# Editing a minibinder against D,D-heptose 1,7-bisphosphate phosphatase

An arginine on a surface loop marks this site on D,D-heptose 1,7-bisphosphate phosphatase from Burkholderiales. Around it lie other basic residues, exposed tyrosines and a loop carrying histidine, proline and valine. The starting design, a helical minibinder of 64 residues, meets this surface mainly with its first helix. All structures and outcomes here come from computational prediction, and none has been tested experimentally.

Target sequence: MKRKALFLDRDGVINVDYGYVHRQQDCVFVDGIFDLVRLANATGHQVVVVTNQAGIGRGYFSESQFVAFMDWMRRRFEERGARIDRVYFCPHHPVAGMGRYRQACACRKPQPGMLNDARRDLDLDMSASILVGDKRSDLDAGARAGVGRRFLLAGDRPGHAEAESDVDVVARLSDIGSALEAIGIAAARV

Starting binder: MEVELSEEDLEDIDEILREVFGNPRLKPSKEHREEAAEMFLKAETIEERDRLLKEFFRDDFGNR

In silico complex, binder last:
């Protein structure tokens, strides 16, 4: 039986996007993220972070610094009874990357490579899975990978109200939690 | 280019230009973004990238 996932972008979804966030002192968590991840855990979703981290390829911080920061972040979730199951990242940028990081890769969103890796590694049913992003590239990566429900976390930002008939637009993470509960409750009913 | 730059790729270009010229409100045009990408592809180091950007966009973004 295939598992299902909650795919999360990091910047703008888990933490506030201040740019190049890679140190614990710079991390501010988005309201509702701990509750959402706990609910995903409780409803049988694998929680999978998929993040573009071109700051690595642009020389602002290293892969090892990113990994250490994500280890710190996962401990913050554990302390609050929540679990992040996997982290995927792409350090590339097609023009702004330096050296080996300069490439038009398969993993940088909107390409679906990180999502496809998660599908294989975790044996996921993508059509039963959910993605949350705050950018068009997140939604496009999800669509290309066959993710069944895709949420745009628009907050109060104008211009995100463009009609996306196959995308759910929400202002807050708490609006997504109801969808996880509804799916879990519906699957349990006979 | 066979693969188009995403909106996120273009925003990264904008962020670099804002940093280089010290103007967080700088709004590059589509042409500026394409020209900046060409400068990025010529550069092998961040210092060279920033020098090329400052020389090329001096009249566009440099102090006015």
């Amino acid at each position: 039986m295939k598992r299902k996932a909650l795919f999360l972008d990091r910047d703008g979804v888990i933490n506030v996007d201040y740019g190049y966030v890679h140190r614990q002192q710079d991390c501010v968590f988005v309201d509702g993220i701990f509750d959402l991840v706990r609910l995903a855990n409780a409803t049988g979703h694998q929680v999978v972070v998929v993040t573009n981290q071109a700051g690595i390829g642009r020389g602002y911080f290293s892969e090892s610094q990113f990994v250490a920061f994500m280890d710190w972040m996962r401990r913050r979730f554990e302390e609050r009874g929540a679990r992040i199951d996997r982290v995927y990242f792409c350090p590339h940028h097609p023009v702004a990357g330096m050296g080996r990081y300069r490439q038009a890769c398969a993993c940088r969103k909107p390409q679906p490579g990180m999502l496809n890796d998660a599908r294989r590694d975790l044996d996921l049913d993508m059509s039963a899975s959910i993605l949350v992003g705050d950018k068009r590239s997140d939604l496009d990566a999800g669509a290309r990978a066959g993710v069944g429900r895709r949420f745009l976390l628009a907050g109060d930002r104008p211009g995100h109200a463009e009609a996306e008939s196959d995308v759910d637009v929400v202002a807050r993470l708490s609006d997504i939690g109801s969808a996880l509960e509804a799916i879990g409750i519906a699957a349990a009913r006979v | 280019m066979e693969v188009e730059l995403s909106e996120e790729d273009l925003e990264d270009i904008d962020e670099i230009l804002r940093e280089v010229f010290g103007n967080p409100r700088l709004k590059p045009s589509k042409e500026h973004r394409e020209e900046a990408a060409e400068m990025f592809l010529k550069a092998e180091t961040i210092e060279e990238r920033d020098r090329l950007l400052k020389e090329f966009f001096r009249d566009d973004f440099g102090n006015r």

Each mutant is made from the baseline, the best design so far, and is compared with it.

## I46L

Binder I46, in helix 3, rests against target M98. Changing it to leucine is predicted to be neutral, and the baseline stays. L46 keeps the M98 contact and also reaches target R58. The two side chains are equally large and nonpolar, which probably makes them interchangeable in this setting.

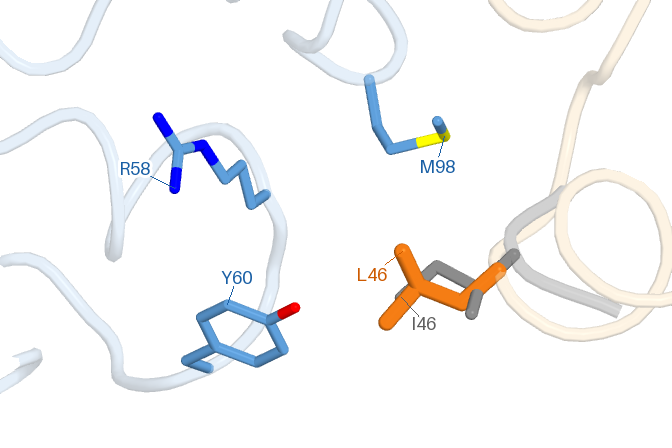
I46L beside target R58, Y60 and M98, with the old side chain in gray, the new one in orange and target residues in blue. Dashes in these pictures mark polar contacts in a single prediction; the text follows the consensus of the predictions, so the two can differ.

## E8Q

Binder E8, in helix 1, hydrogen-bonds to target N52 and S137 and lies against K135, close to the like charge of D138. Glutamine here is predicted to be damaging, and the mutant has no reliable placement on the target. An amide keeps the shape of glutamate but lacks its charge, so the carboxylate's value beside K135 seems to outweigh any repulsion from D138.

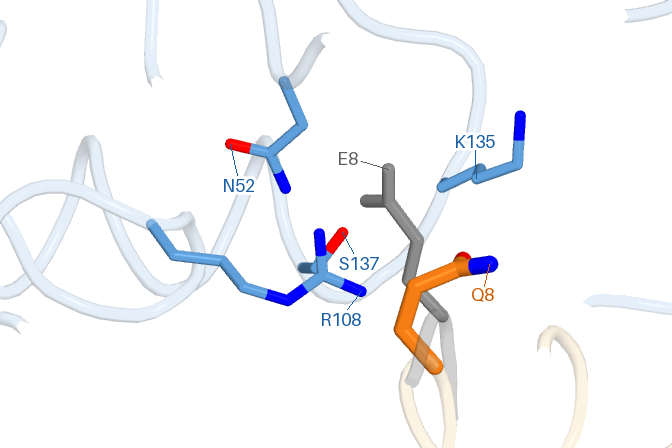
E8Q with target N52, R108, K135 and S137.

## D9Q and E15L

Both edits fall in helix 1. Binder D9 forms a salt bridge with target R108, sits against H93 and P94, and has a backbone hydrogen bond with H93. Binder E15 only grazes target Y20 and R58. Together the edits are predicted to be deleterious, leaving the binding mode uncertain. Loss of the R108 salt bridge is the likelier cause, although neither edit is tested alone.

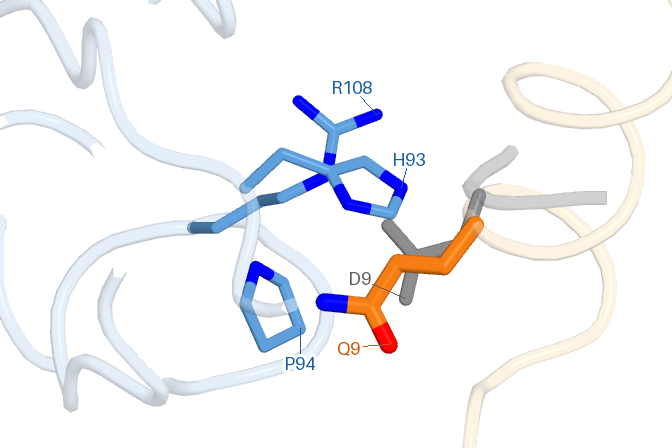
D9Q with target H93, P94 and R108.

## E8Q and I46L

This mutant replaces both binder E8, the partner of target N52, S137 and K135, and binder I46, which touches target M98. The combination is predicted to be damaging, and no convincing complex emerges. Since E8Q alone does the same and I46L alone is neutral, the missing carboxylate is probably responsible.

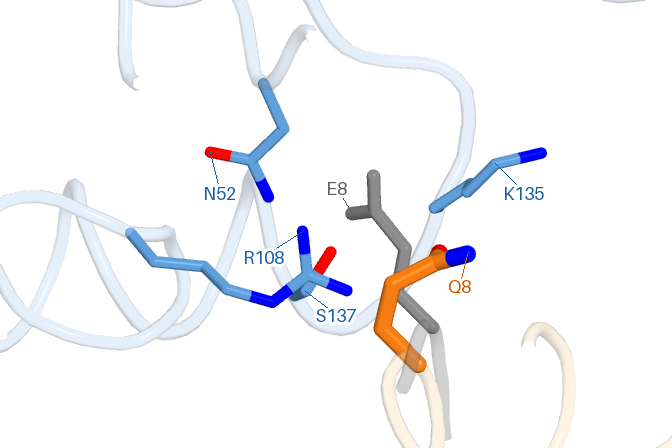
E8Q with target N52, R108, K135 and S137.

## E19R

Farther along helix 1, binder E19 hydrogen-bonds to target Y20 and Y60 and leans on the Y60 ring. Reversing its charge is predicted to be deleterious. The binder's position becomes too uncertain to read contacts from. A long, positive side chain may be a poor fit beside these tyrosines, on a surface that already carries R58.

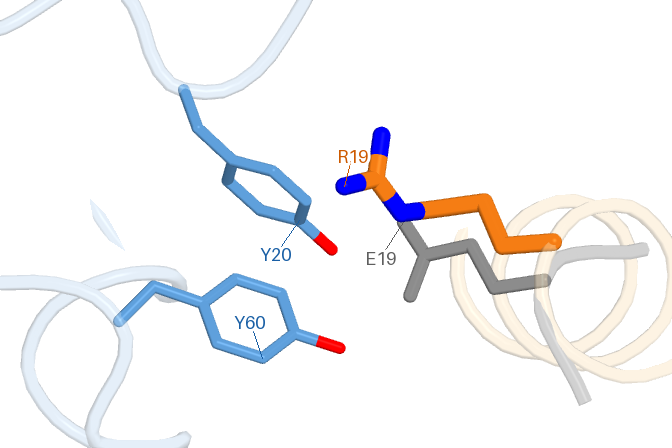
E19R with target Y20 and Y60.

## E8P

Proline takes the place of binder E8, which hydrogen-bonds to target N52 and S137 and contacts K135. The prediction is that this edit is damaging, with no well-defined docking. Like glutamine, proline lacks the negative charge, the simplest explanation for both results. It also cannot form side-chain hydrogen bonds and may disturb the helix.

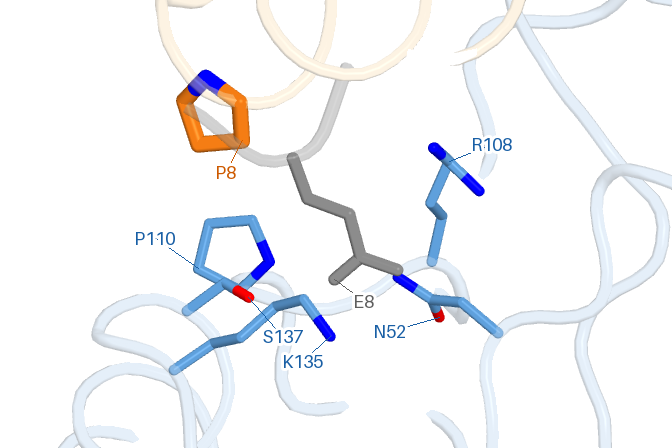
E8P with target N52, R108, P110, K135 and S137.

## I13H

Binder I13, in helix 1, makes a nonpolar contact with target V95. Histidine is predicted to be deleterious here, and the model cannot place the mutant with confidence. A flat, polar ring is probably a poorer partner for valine than a branched hydrocarbon, and it may also upset the binder's own packing.

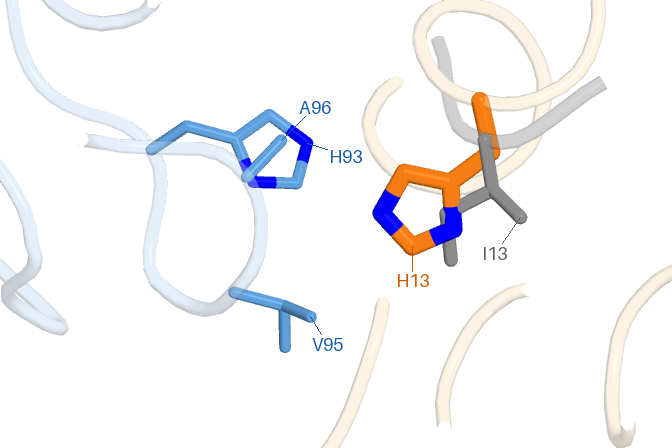
I13H with target H93, V95 and A96.

## E15K and E44R

Two peripheral acids of the binder become bases. E15 brushes target Y20 and R58, while E44, in the loop before helix 3, has only a glancing contact with M98. The pair is predicted to be damaging and yields no dependable pose. Such faint contacts do not explain the result. Added positive charge may be unwelcome at a basic site, but the two edits cannot be separated.

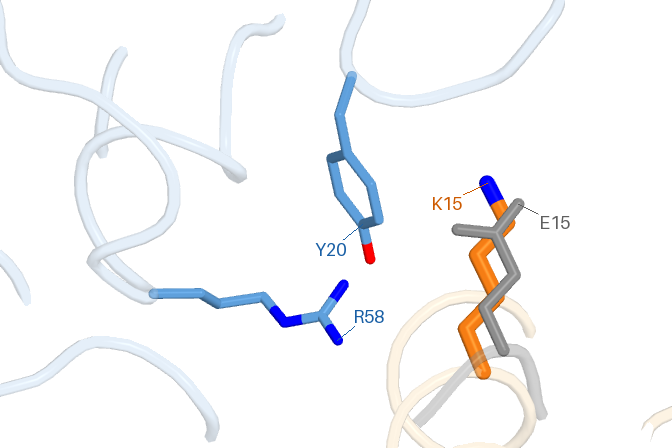
E15K with target Y20 and R58.

## F40L

Binder F40, in helix 2, covers target V95 and A96 and has a backbone hydrogen bond with R102. Leucine is predicted to be beneficial, and this mutant becomes the baseline.

L40 keeps those contacts, and the gains appear elsewhere. Binder L41 adds a backbone hydrogen bond with target R102, I46 meets G59, and R49 hydrogen-bonds to Y60. The smaller side chain may let helices 2 and 3 settle more closely against the target while still covering the valine.

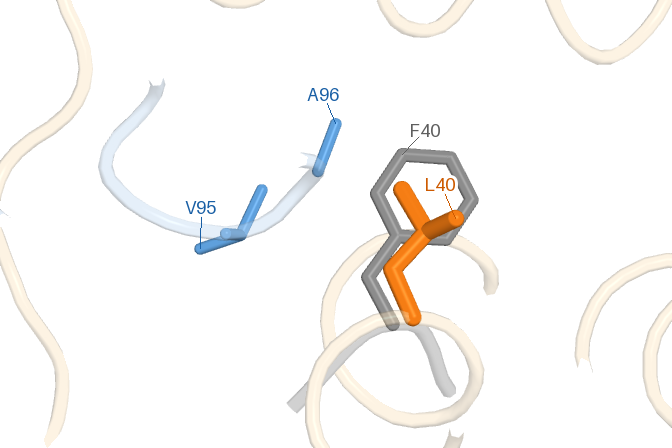
F40L with target V95 and A96.

## E8Q with L40 in place

In this baseline, binder E8 still hydrogen-bonds to target N52 and S137, and it also lies against S137. Glutamine is again predicted to be deleterious, so the baseline keeps E8.

This time the complex can be inspected. Q8 touches target K135 but loses the hydrogen bonds. The backbone hydrogen bond between binder D9 and target H93 also disappears, as does the bond from binder E19 to target Y20. These distant losses suggest that the carboxylate helps position the whole of helix 1.

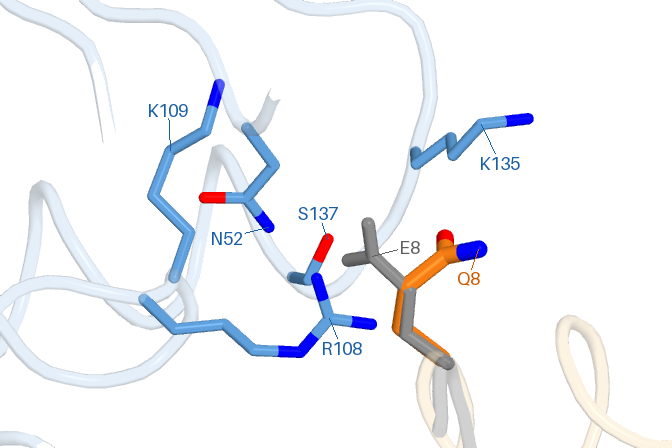
E8Q with target N52, R108, K109, K135 and S137.

## I13Y and R49T

Binder I13 sits against target V95. Binder R49, in helix 3, hydrogen-bonds to target Y60 and touches M98. Replacing both is predicted to be severely damaging, and the binder finds no clear seat. Tyrosine, like histidine, puts a polar ring where an aliphatic side chain was, which makes it the more plausible culprit. A contribution from R49T cannot be excluded.

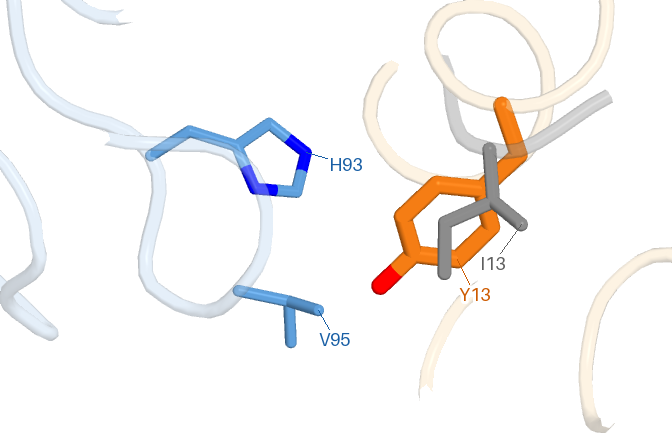
I13Y with target H93 and V95.

## N23D and R49S

Binder N23 lies in a loop and has no lasting contact with the target, whereas binder R49 engages target Y60 and M98. This mutant is predicted to be strongly advantageous, and both edits pass into the baseline.

D23 likewise makes no stable contact, and S49 hydrogen-bonds to target R58. In helix 1, binder E8 and E11 gain salt bridges with target K135, and E8 adds a backbone hydrogen bond with R108. Meanwhile binder E19 loses its hydrogen bonds to target Y20 and Y60, and I46 leaves G59. Both edits make the binder more negative, which may suit this basic site, and serine may fit beside R58 more easily than another arginine. Neither edit can be credited alone.

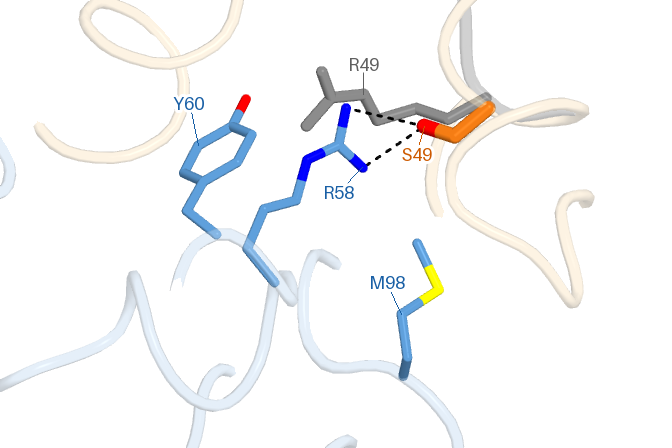
R49S with target R58, Y60 and M98.

## I13E

Binder I13, still against target V95, is changed to glutamate. The edit is predicted to be highly deleterious and is not kept. E13 still touches V95, so the likely cost is that of holding a charge against a nonpolar surface. Extra negative charge evidently does not help everywhere, and every mutant so far that replaces this isoleucine with something more polar fares worse.

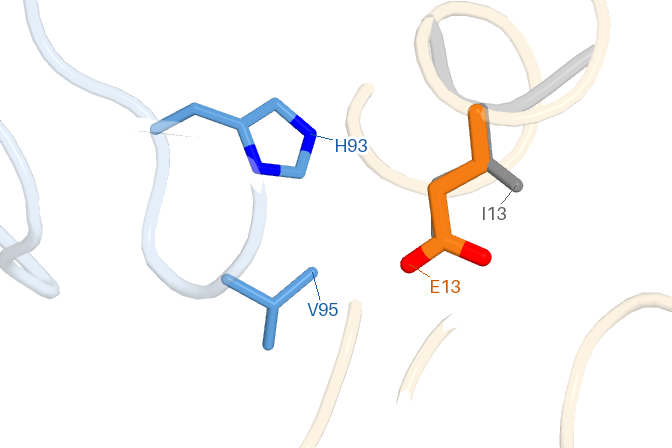
I13E with target H93 and V95.

## I46L with D23, L40 and S49 in place

Binder I46 now lies against target R58 and Y60 rather than M98. In this setting leucine is predicted to be advantageous, and it joins the baseline. L46 touches the same residues, so the contacts alone do not explain the gain. Its different branching may fit the new neighbors better, which would explain why the same edit is neutral in the starting design.

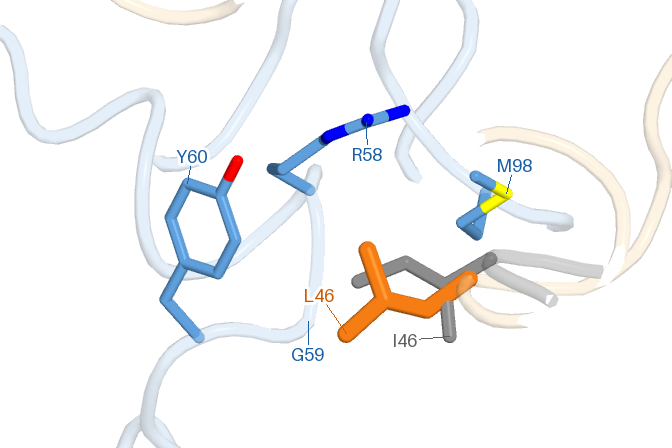
I46L with target R58, G59, Y60 and M98.

## D12E, E15Q and E19V

All three edits lie in helix 1. Binder D12 forms a salt bridge with target R108 and touches H93. Binder E15 rests on target Y20, and E19 on Y20 and Y60. The set is predicted to be beneficial and is carried forward.

E12 keeps the R108 and H93 contacts, reaches target A54 and Y20, and hydrogen-bonds to the latter. Q15 and V19 both lie against Y20, though V19 does not reach Y60. The longer acid at position 12 plausibly spans R108 and Y20, while uncharged neighbors may suit the tyrosine ring. The share due to each edit is unknown. The result also shows that position 19 need not be acidic in this baseline.

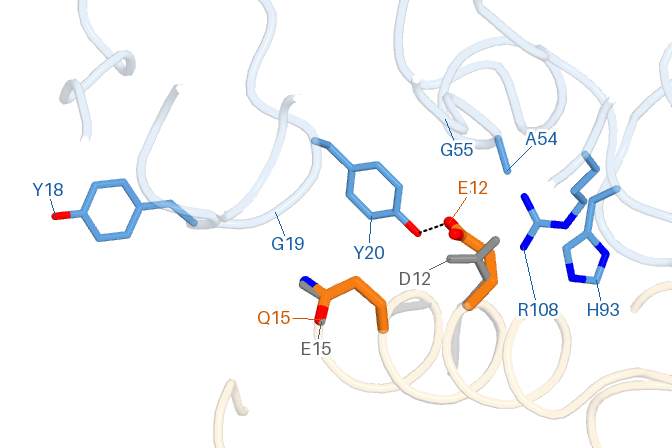
D12E and E15Q with nearby target residues, including Y20, A54, H93 and R108.

## The resulting design

The best design carries D12E, E15Q, E19V, N23D, F40L, I46L and R49S. It is predicted to be far better than the starting binder, and its interface is modelled with confidence.

Final binder: MEVELSEEDLEEIDQILRVVFGDPRLKPSKEHREEAAEMLLKAETLEESDRLLKEFFRDDFGNR

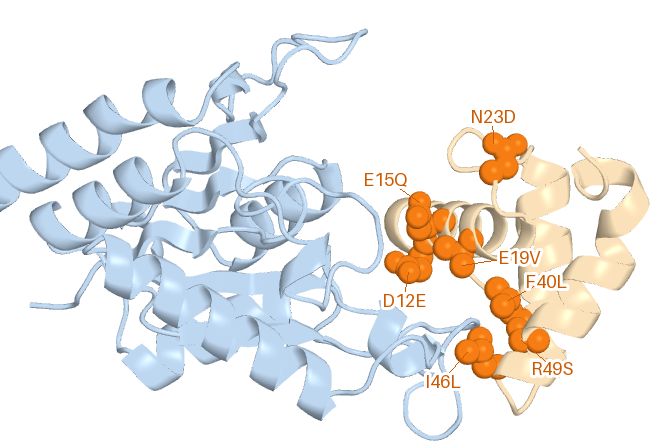
The whole final complex, with the target in pale blue, the binder in pale orange and side chains that differ from the start as orange spheres.

## What this target wants from a binder

The predictions favor an acidic face on helix 1. The best-supported position is binder E8, whose carboxylate meets target N52, S137 and K135. Binder E11 also pairs with K135, while D9 and E12 pair with target R108. Farther along, uncharged Q15 and V19 lie against target Y20, and I16 against R58.

Around target V95 and A96, the predictions favor aliphatic side chains, with leucine preferred to phenylalanine at binder position 40. The backbone at positions 40, 41 and 43 holds target R102. Isoleucine remains the best choice tried at position 13, although its V95 contact is not among those seen in the final complex. In helix 3, the favored arrangement sets L46 against target R58 and Y60, with a small polar S49 and acidic D50 engaging R58.

The predictions argue against removing the charge at position 8, placing polar or charged residues at 13, and putting arginine at 19. Combined edits suggest, less firmly, that D9 should stay and that swapping peripheral acids for bases is best avoided.